# Minibinder variants against peptide deformylase

The target is peptide deformylase from Chloroflexota.

Target sequence: MAVLPMHYIPDPLLREKAKKVRNLKDPALRQLADDLIESMVYYSGVGLAANQVGVPRRVCVLQLPDDEEPIVLVNLEITRREGEREVTEGCLSLPGWQARILRAEKVWARAIGLDGKPIRYKGVTELLAQALEHEANHLDGVLFLDFVRSKEDLYEVTAGTEEDGEGEDATDGAREPVGAGAAREL

Starting binder sequence: QNIYKLFNALRLAFMEVRKSGKSSKSLREAIIKKAAEILENYEDGDSEAARLLKSMSKKEIDELMSALLY

Folding the sequences together gives this model.
């Protein structure tokens, strides 16, 4: 069980489409899932796709505030979107930055659990809908930056984390960036 | 109130609650409680920020947490 190295924008690996998992019983799959969970916790994320740690497999993990345990989603796919709403969104692959983007109001998705059983999301909303779209995008080589509509909607924020120091220098860990007014909308 | 301070407290709380391994039916309430403790126990203490955090609706907390890193 290990913390995997994060890949940061503009690393071209983040643009590769992840390959579907064919063998759900592969011990390497279980090891990857455990490493992703460990890495998600270490980097203070609520979700992590394998692409972000340099592994182009269709695997991601989530743990949102209402989840008791991390969830492993194999071969995640968004099957339907309805509506739109503006969200603020960050990404572990671009620490210190946030964007206002549009996401669906409701999301339908499917995946497979590590036990081989189907997982289905039927018109989910709020943080879960946002997280599912974000991780599914990563698996397809799509970044949240692709949805930024104007320069004002992408901004640097204070990246003061005592436990994630490796990323701060790379992202200019400014505490109050120029344009802090946009950040106050958070 | 400095929104970044609230965001950082929530982020740190989420990390610490997950590391503790305590089972809870709702991680959310543990996170909010821990974030309030972090805000109150900073060197300069910010009990106003802690009270604000505790008074925020689920939707308002979710909006702060939506900026957590994916």
């Amino acid at each position: 069980m290990a913390v995997l190295p994060m890949h940061y924008i503009p690393d071209p690996l983040l643009r590769e489409k992840a390959k579907k998992v064919r063998n759900l019983k592969d011990p390497a799959l279980r090891q990857l899932a455990d490493d992703l969970i460990e890495s998600m916790v270490y980097y203070s994320g609520v979700g992590l796709a394998a692409n972000q740690v340099g592994v182009p497999r269709r695997v991601c993990v989530l743990q949102l505030p209402d989840d008791e345990e991390p969830i492993v989603l194999v071969n995640l796919e968004i099957t339907r979107r309805e509506g739109e709403r503006e969200v603020t969104e960050g990404c572990l692959s671009l620490p210190g930055w946030q964007a206002r983007i549009l996401r669906a109001e409701k999301v339908w998705a499917r995946a497979i659990g590590l036990d081989g059983k189907p997982i289905r999301y039927k018109g989910v909303t709020e943080l879960l809908a946002q997280a599912l779209e974000h991780e599914a995008n990563h698996l397809d080589g799509v970044l949240f930056l692709d949805f930024v509509r104007s320069k004002e909607d992408l901004y640097e924020v204070t990246a003061g984390t005592e436990e994630d120091g490796e990323g701060e220098d790379a992202t200019d860990g400014a505490r109050e960036p120029v344009g802090a007014g946009a950040a106050r909308e958070l | 109130q400095n929104i970044y301070k609230l965001f950082n407290a929530l982020r740190l709380a989420f990390m610490e609650v997950r590391k503790s391994g305590k089972s809870s039916k709702s991680l959310r309430e543990a996170i909010i409680k821990k974030a309030a403790e972090i805000l109150e126990n900073y060197e300069d203490g910010d009990s106003e920020a802690a009270r604000l955090l505790k008074s925020m609706s689920k939707k308002e907390i979710d909006e702060l947490m939506s900026a957590l890193l994916y």

All structures and binding outcomes here are computed, not measured.

Variant 1. The starting binder, the first template, receives Arg11Leu, Lys58Tyr and Ser66Asn. Arg11 has no steady contact, Lys58 grazes target Asp66, and Ser66 hydrogen-bonds to the backbone of target Thr88. Predicted binding deteriorates sharply. No reliable pose emerges; Asn may fit poorly in place of the small Ser, but no substitution is isolated.

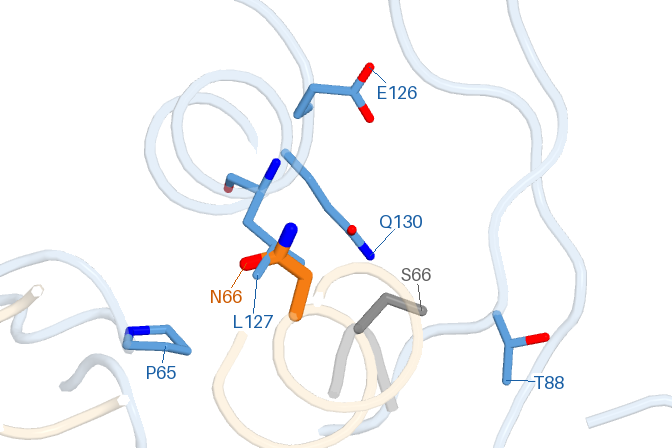
Ser66Asn overlaid on the earlier pose near target Thr88 and Gln130, with the old side chain gray, the new one orange and target residues blue. Dashes in these pictures mark polar contacts in a single prediction; the text goes by what most predictions agree on, which may be fewer bonds.

Variant 2. Arg18Gly removes a binder side chain that packs against target Val41 and Gln63 and hydrogen-bonds to the Gly45 backbone. The computed affinity falls steeply. The binder has no dependable placement, suggesting that Arg18 anchors helix 1 through its reach and its hydrogen-bonding tip.

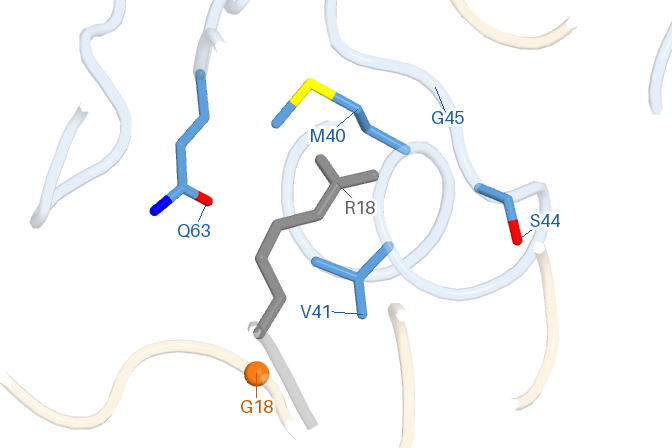
Arg18Gly near target Val41, Gly45 and Gln63.

Variant 3. The substitutions are Tyr4Trp, Ala67Ile and Tyr70Trp. Tyr4 touches target Val157, Ala67 meets target Thr88 and Gln98, and the terminal Tyr70 sits among target Val46, Glu89, Gln130, Ala131 and His134. The variant likely binds much more loosely than the template. Its pose is uncertain, and any of the three larger side chains could crowd the interface.

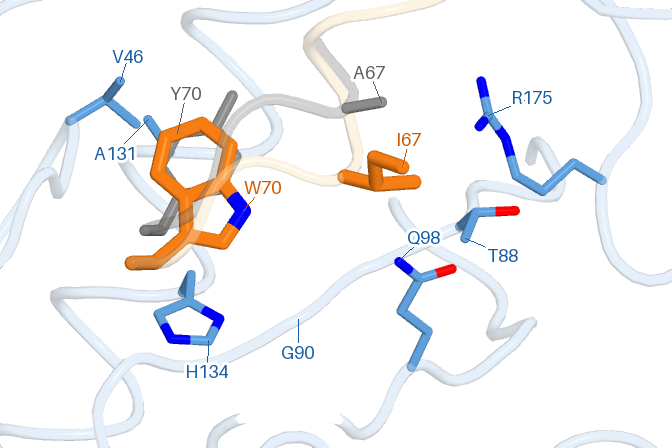
Tyr70Trp and Ala67Ile near target Val46, Thr88, Gln98 and His134.

Variant 4. This entry combines Leu12Tyr, Phe14Ile and Lys58Ser. Phe14 rests on target Val46 and Leu64, while Leu12 and Lys58 make little or no contact. Relative to the template, predicted binding deteriorates greatly. The complex is not modelled with confidence. Ile may fail to cover the nonpolar patch as the ring does, though the other changes could contribute.

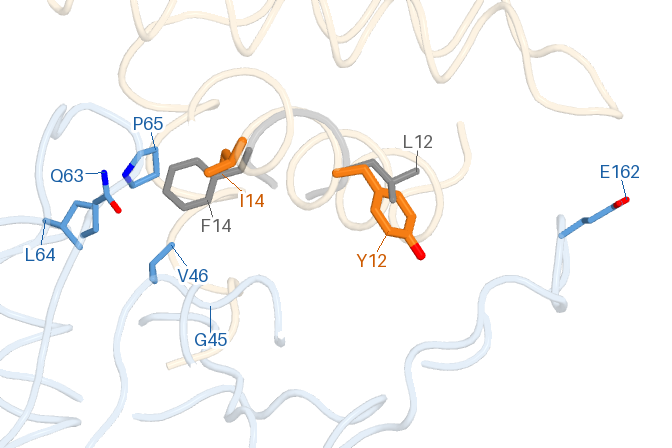
Phe14Ile and Leu12Tyr with target Val46, Leu64 and Pro65.

Variant 5. Arg18Lys and Asp62Glu accompany Leu69Glu. Arg18 bonds to target Gly45, Asp62 touches target Leu127 near the like-charged Glu126, and Leu69 packs against target Gly90, Cys91 and Leu92. The expected affinity drops markedly. No clear pose results. A carboxylate probably suits the nonpolar site of Leu69 poorly, and Lys may not reproduce the Arg hydrogen bond.

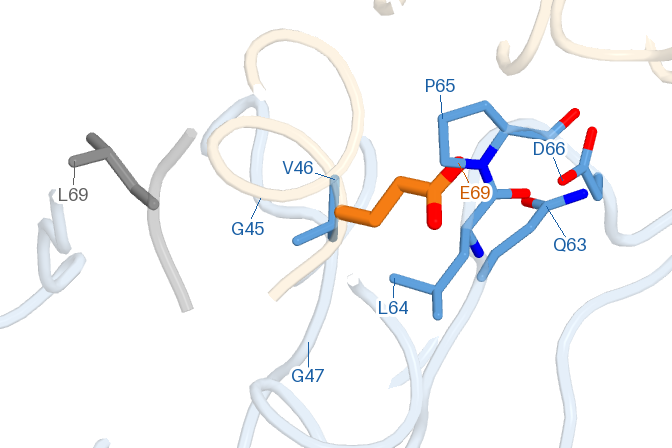
Leu69Glu overlaid on the earlier pose, with target Gly45, Val46 and Gly47.

Variant 6. Tyr4Gln replaces the helix 1 ring that lies against target Val157. It likely makes a tighter binder, and this variant becomes the template. Gln4 only brushes Val157, while binder Leu27 gains contact with target Pro65. The ring appears dispensable, although the contacts do not fully explain the gain.

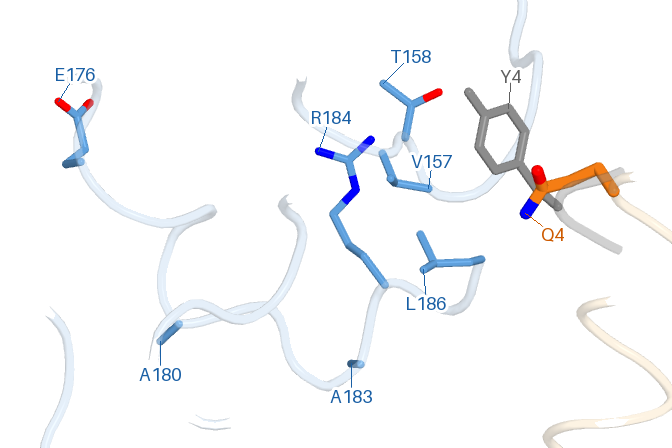
Tyr4Gln with target Val157 and Thr158.

Variant 7. Phe7Thr and Asn8Tyr join Tyr70Lys. Phe7 grazes target Gln98, Asn8 has no steady partner, and Tyr70 packs extensively and hydrogen-bonds to target Gln130. Predicted binding deteriorates severely. Lys70 keeps a backbone hydrogen bond to target Leu92 but packs only against Cys91 and Leu92, and the binder shifts. Residues 7 and 8 make no steady contact, so losing the terminal ring is the likeliest cause.

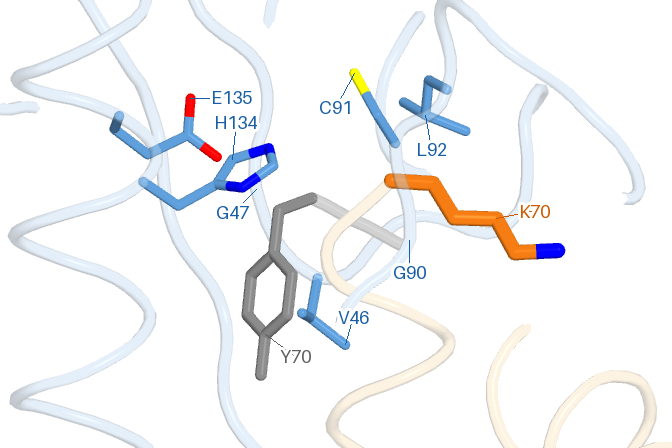
Tyr70Lys near target Cys91, Leu92 and His134.

Variant 8. The substitutions are Met15Thr, Arg18Met and Leu69Val. Met15 touches target Ser44, Arg18 bonds to target Gly45, and Leu69 covers target residues 90–92. The computed affinity falls a long way. The pose is unreliable, plausibly because all three side chains are shorter and Met lacks the hydrogen-bond donors of Arg.

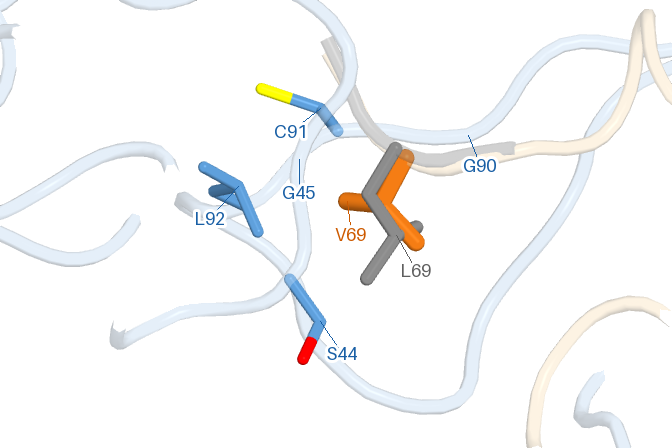
Leu69Val near target Gly90, Cys91 and Leu92.

Variant 9. Arg28Gly comes with Ala67Val and Leu69Phe. Arg28 packs on target Pro65 and forms a salt bridge with target Asp66, while Ala67 and Leu69 lie along target residues 88–92. The result is likely a far looser binder. No trustworthy pose is found; the missing charge and the added bulk near the C-terminus are both possible causes.

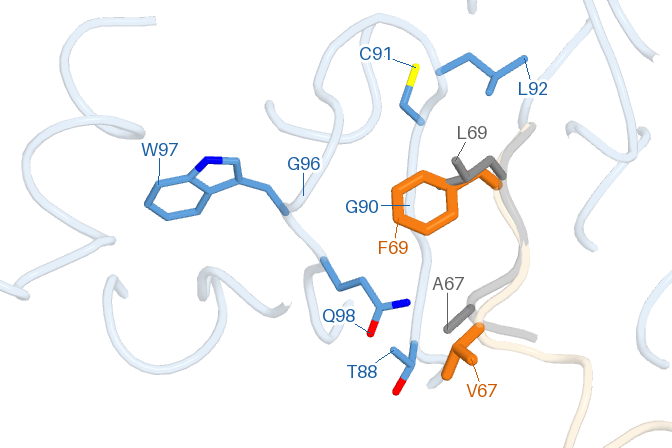
Leu69Phe and Ala67Val near target Thr88, Cys91, Leu92 and Gln98.

Variant 10. Phe14Tyr adds a hydroxyl to the binder ring seated on target Val46, Leu64 and Pro65. Predicted binding is much poorer than the template's. Tyr14 instead contacts target Ser44, Gly45 and Val46 and hydrogen-bonds to the Gly45 backbone. Binder Arg18 loses its packing on target Gln63, and binder Ile31 leaves Pro65. The new hydrogen bond apparently fails to repay the lost packing.

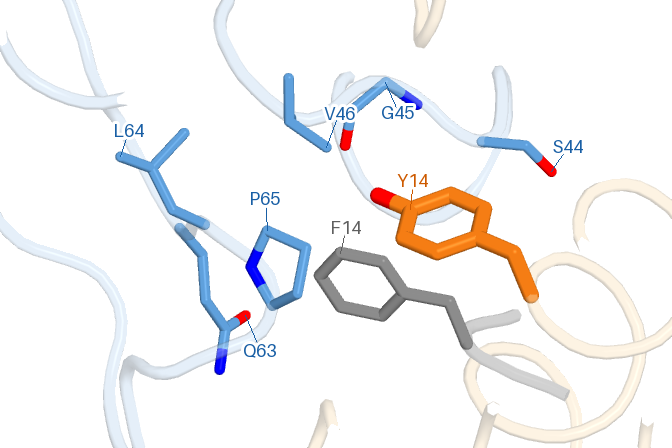
Phe14Tyr with target Gly45, Val46, Leu64 and Pro65.

Variant 11. Phe7Tyr and Arg18Met alter helix 1, where Phe7 skims target Gln98 and Arg18 contacts target Val41, Gly45 and Gln63. The expected affinity falls heavily. The placement is uncertain, consistent with a need for the polar tip of Arg18, though Tyr7 may share responsibility.

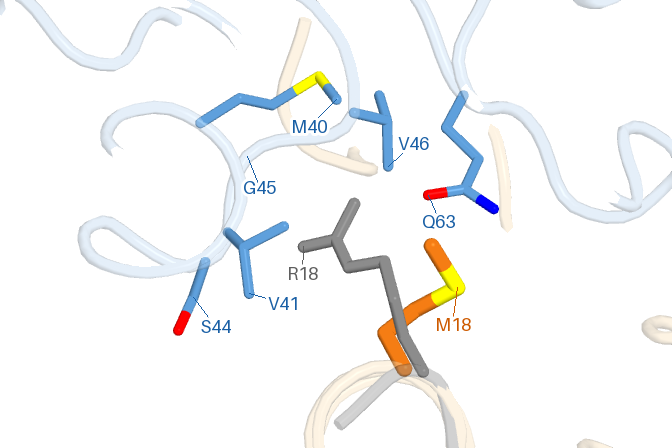
Arg18Met overlaid on the earlier pose near target Val41, Gly45 and Gln63.

Variant 12. Ser23Arg is paired with Leu27Phe. Ser23 has no steady contact; Leu27 touches target Pro65 and makes a hydrogen bond involving the backbone with target Glu68. The pair likely tightens binding, and both substitutions enter the template. Arg23 forms a salt bridge with Glu68 and bonds to its backbone, while Phe27 spreads across target Gln63, Pro65 and Glu68. Positive charge and a broad ring both plausibly suit this acidic, proline-containing loop, but their shares are unknown.

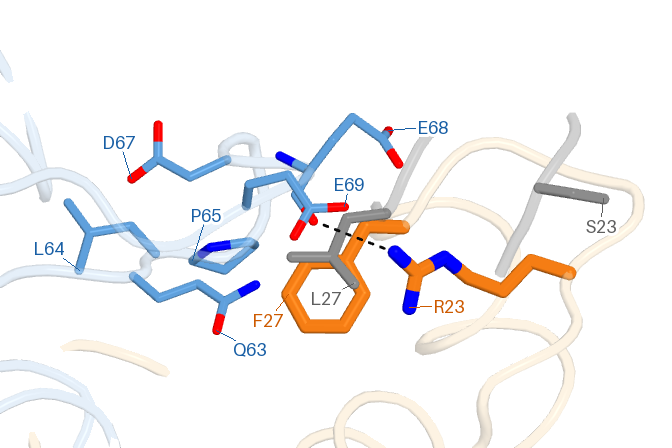
Leu27Phe and Ser23Arg near target Gln63, Pro65 and Glu68.

Variant 13. Arg28Ala and Ile31Trp change two helix 2 residues that touch target Pro65, with Arg28 also pairing with target Asp66. Predicted binding deteriorates substantially. Trp31 still meets Pro65, but Ala28 scarcely reaches Asp66. Binder Arg23 moves its salt bridge from target Glu68 to Glu69, and binder Phe27 leaves target Gln63. Lost charge, extra bulk or both probably loosen the grip on this loop.

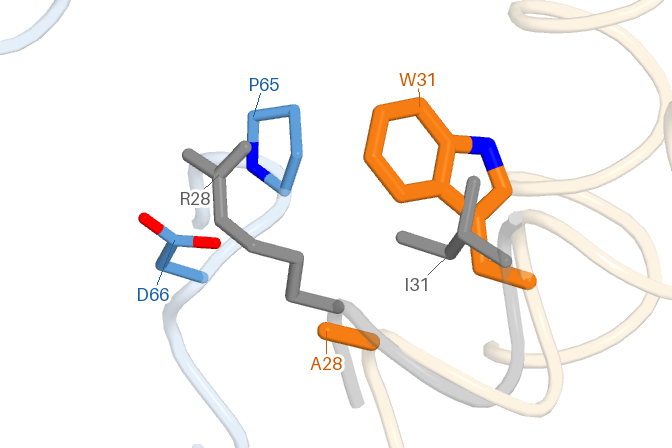
Arg28Ala and Ile31Trp with target Pro65 and Asp66.

Variant 14. The substitutions are Arg18Leu, Phe27Tyr and Met65Glu. Arg18 bonds to target Gly45, and Phe27 and Met65 both pack against target Pro65. The computed affinity plunges. No convincing pose emerges. Leu cannot supply the side-chain hydrogen bond of Arg, and Glu65 may be repelled by the acidic target loop.

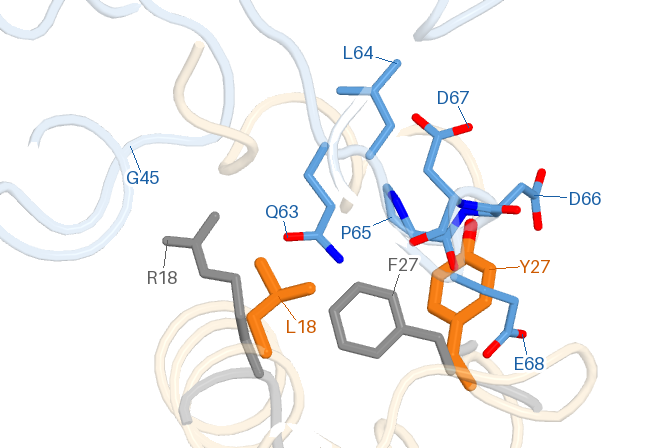
Arg18Leu and Phe27Tyr overlaid on the earlier pose near target Gly45, Gln63, Pro65 and Glu68.

Variant 15. Arg28Lys accompanies Leu69Phe. Arg28 engages target Pro65 and Asp66, and Leu69 packs on target residues 90–92 while its backbone bonds to target Val46. This likely makes a much looser binder. Yet both new residues retain those contacts, and Phe69 also reaches target Gln98, so the contacts do not explain the decline.

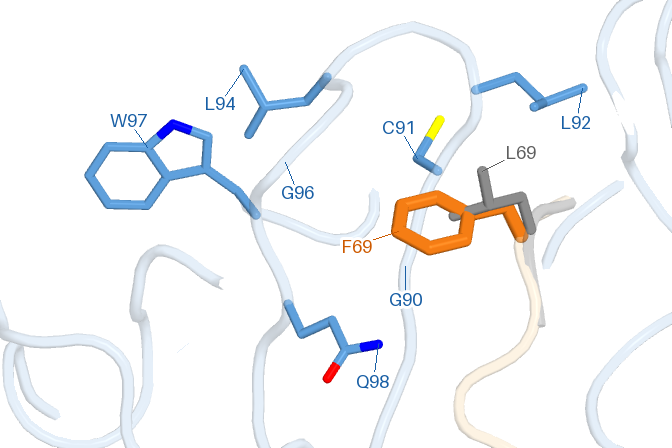
Leu69Phe near target Gly90, Cys91, Leu92 and Gln98.

Variant 16. This entry combines Glu43Gly, Asp62Asn and Ala67Gly. Glu43 has no steady contact, Asp62 touches target Leu127, and Ala67 packs on target Thr88 and shares a backbone hydrogen bond with it. Predicted binding improves, and all three substitutions are kept. Asn62 hydrogen-bonds to target Glu126, and Gly67 keeps the Thr88 bond and adds one to target Gln98. Gly43 makes no steady contact, and binder Tyr70 loses a bond to target Gln52. Removing a negative charge near Glu126 and bulk near Thr88 may both help, but neither is tested alone.

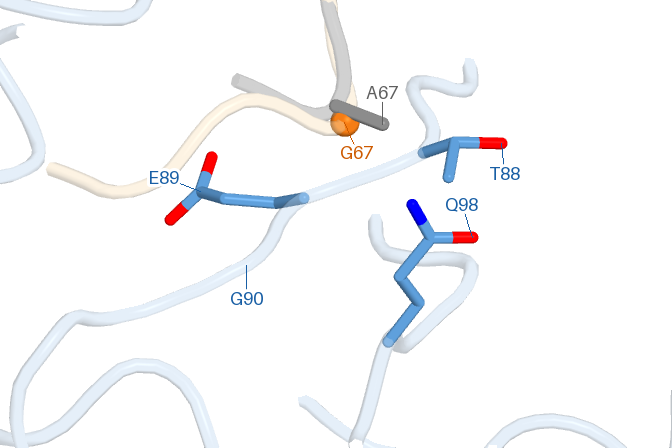
Ala67Gly near target Thr88 and Gln98.

The best design is variant 16, which carries Tyr4Gln, Ser23Arg, Leu27Phe, Glu43Gly, Asp62Asn and Ala67Gly. It is predicted to bind far better than the starting binder, with a confidently modelled interface.

Final binder sequence: QNIQKLFNALRLAFMEVRKSGKRSKSFREAIIKKAAEILENYGDGDSEAARLLKSMSKKEINELMSGLLY

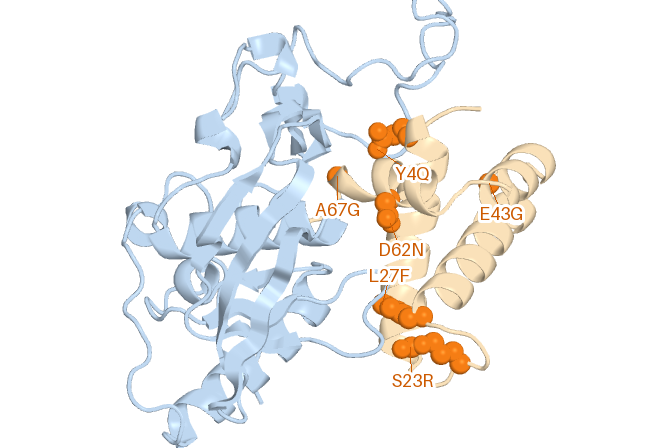
The final complex, with the target pale blue, the binder pale orange and side chains that differ from the start as orange spheres.

The predictions favor Phe at binder position 14, against target Val46, Leu64 and Pro65, and Arg at 18, reaching the target Gly45 backbone. These have the clearest support, since Phe14Tyr and Arg18Gly are each costly alone.

The remaining interface preferences rest on combined substitutions. Target loop 63–68 appears to suit positive charges at binder positions 23 and 28, with nonpolar Phe27, Ile31 and Met65 around target Pro65. Toward the binder's C-terminus, the models favor neutral Asn62 beside target Glu126, small residues at 66 and 67, Leu69 against target residues 90–92, and Tyr70 beside target Gln130 and His134. They argue against replacing Arg18 or Tyr70, adding a hydroxyl at 14, truncating Arg28, enlarging residue 67, and changing the size or charge of Leu69.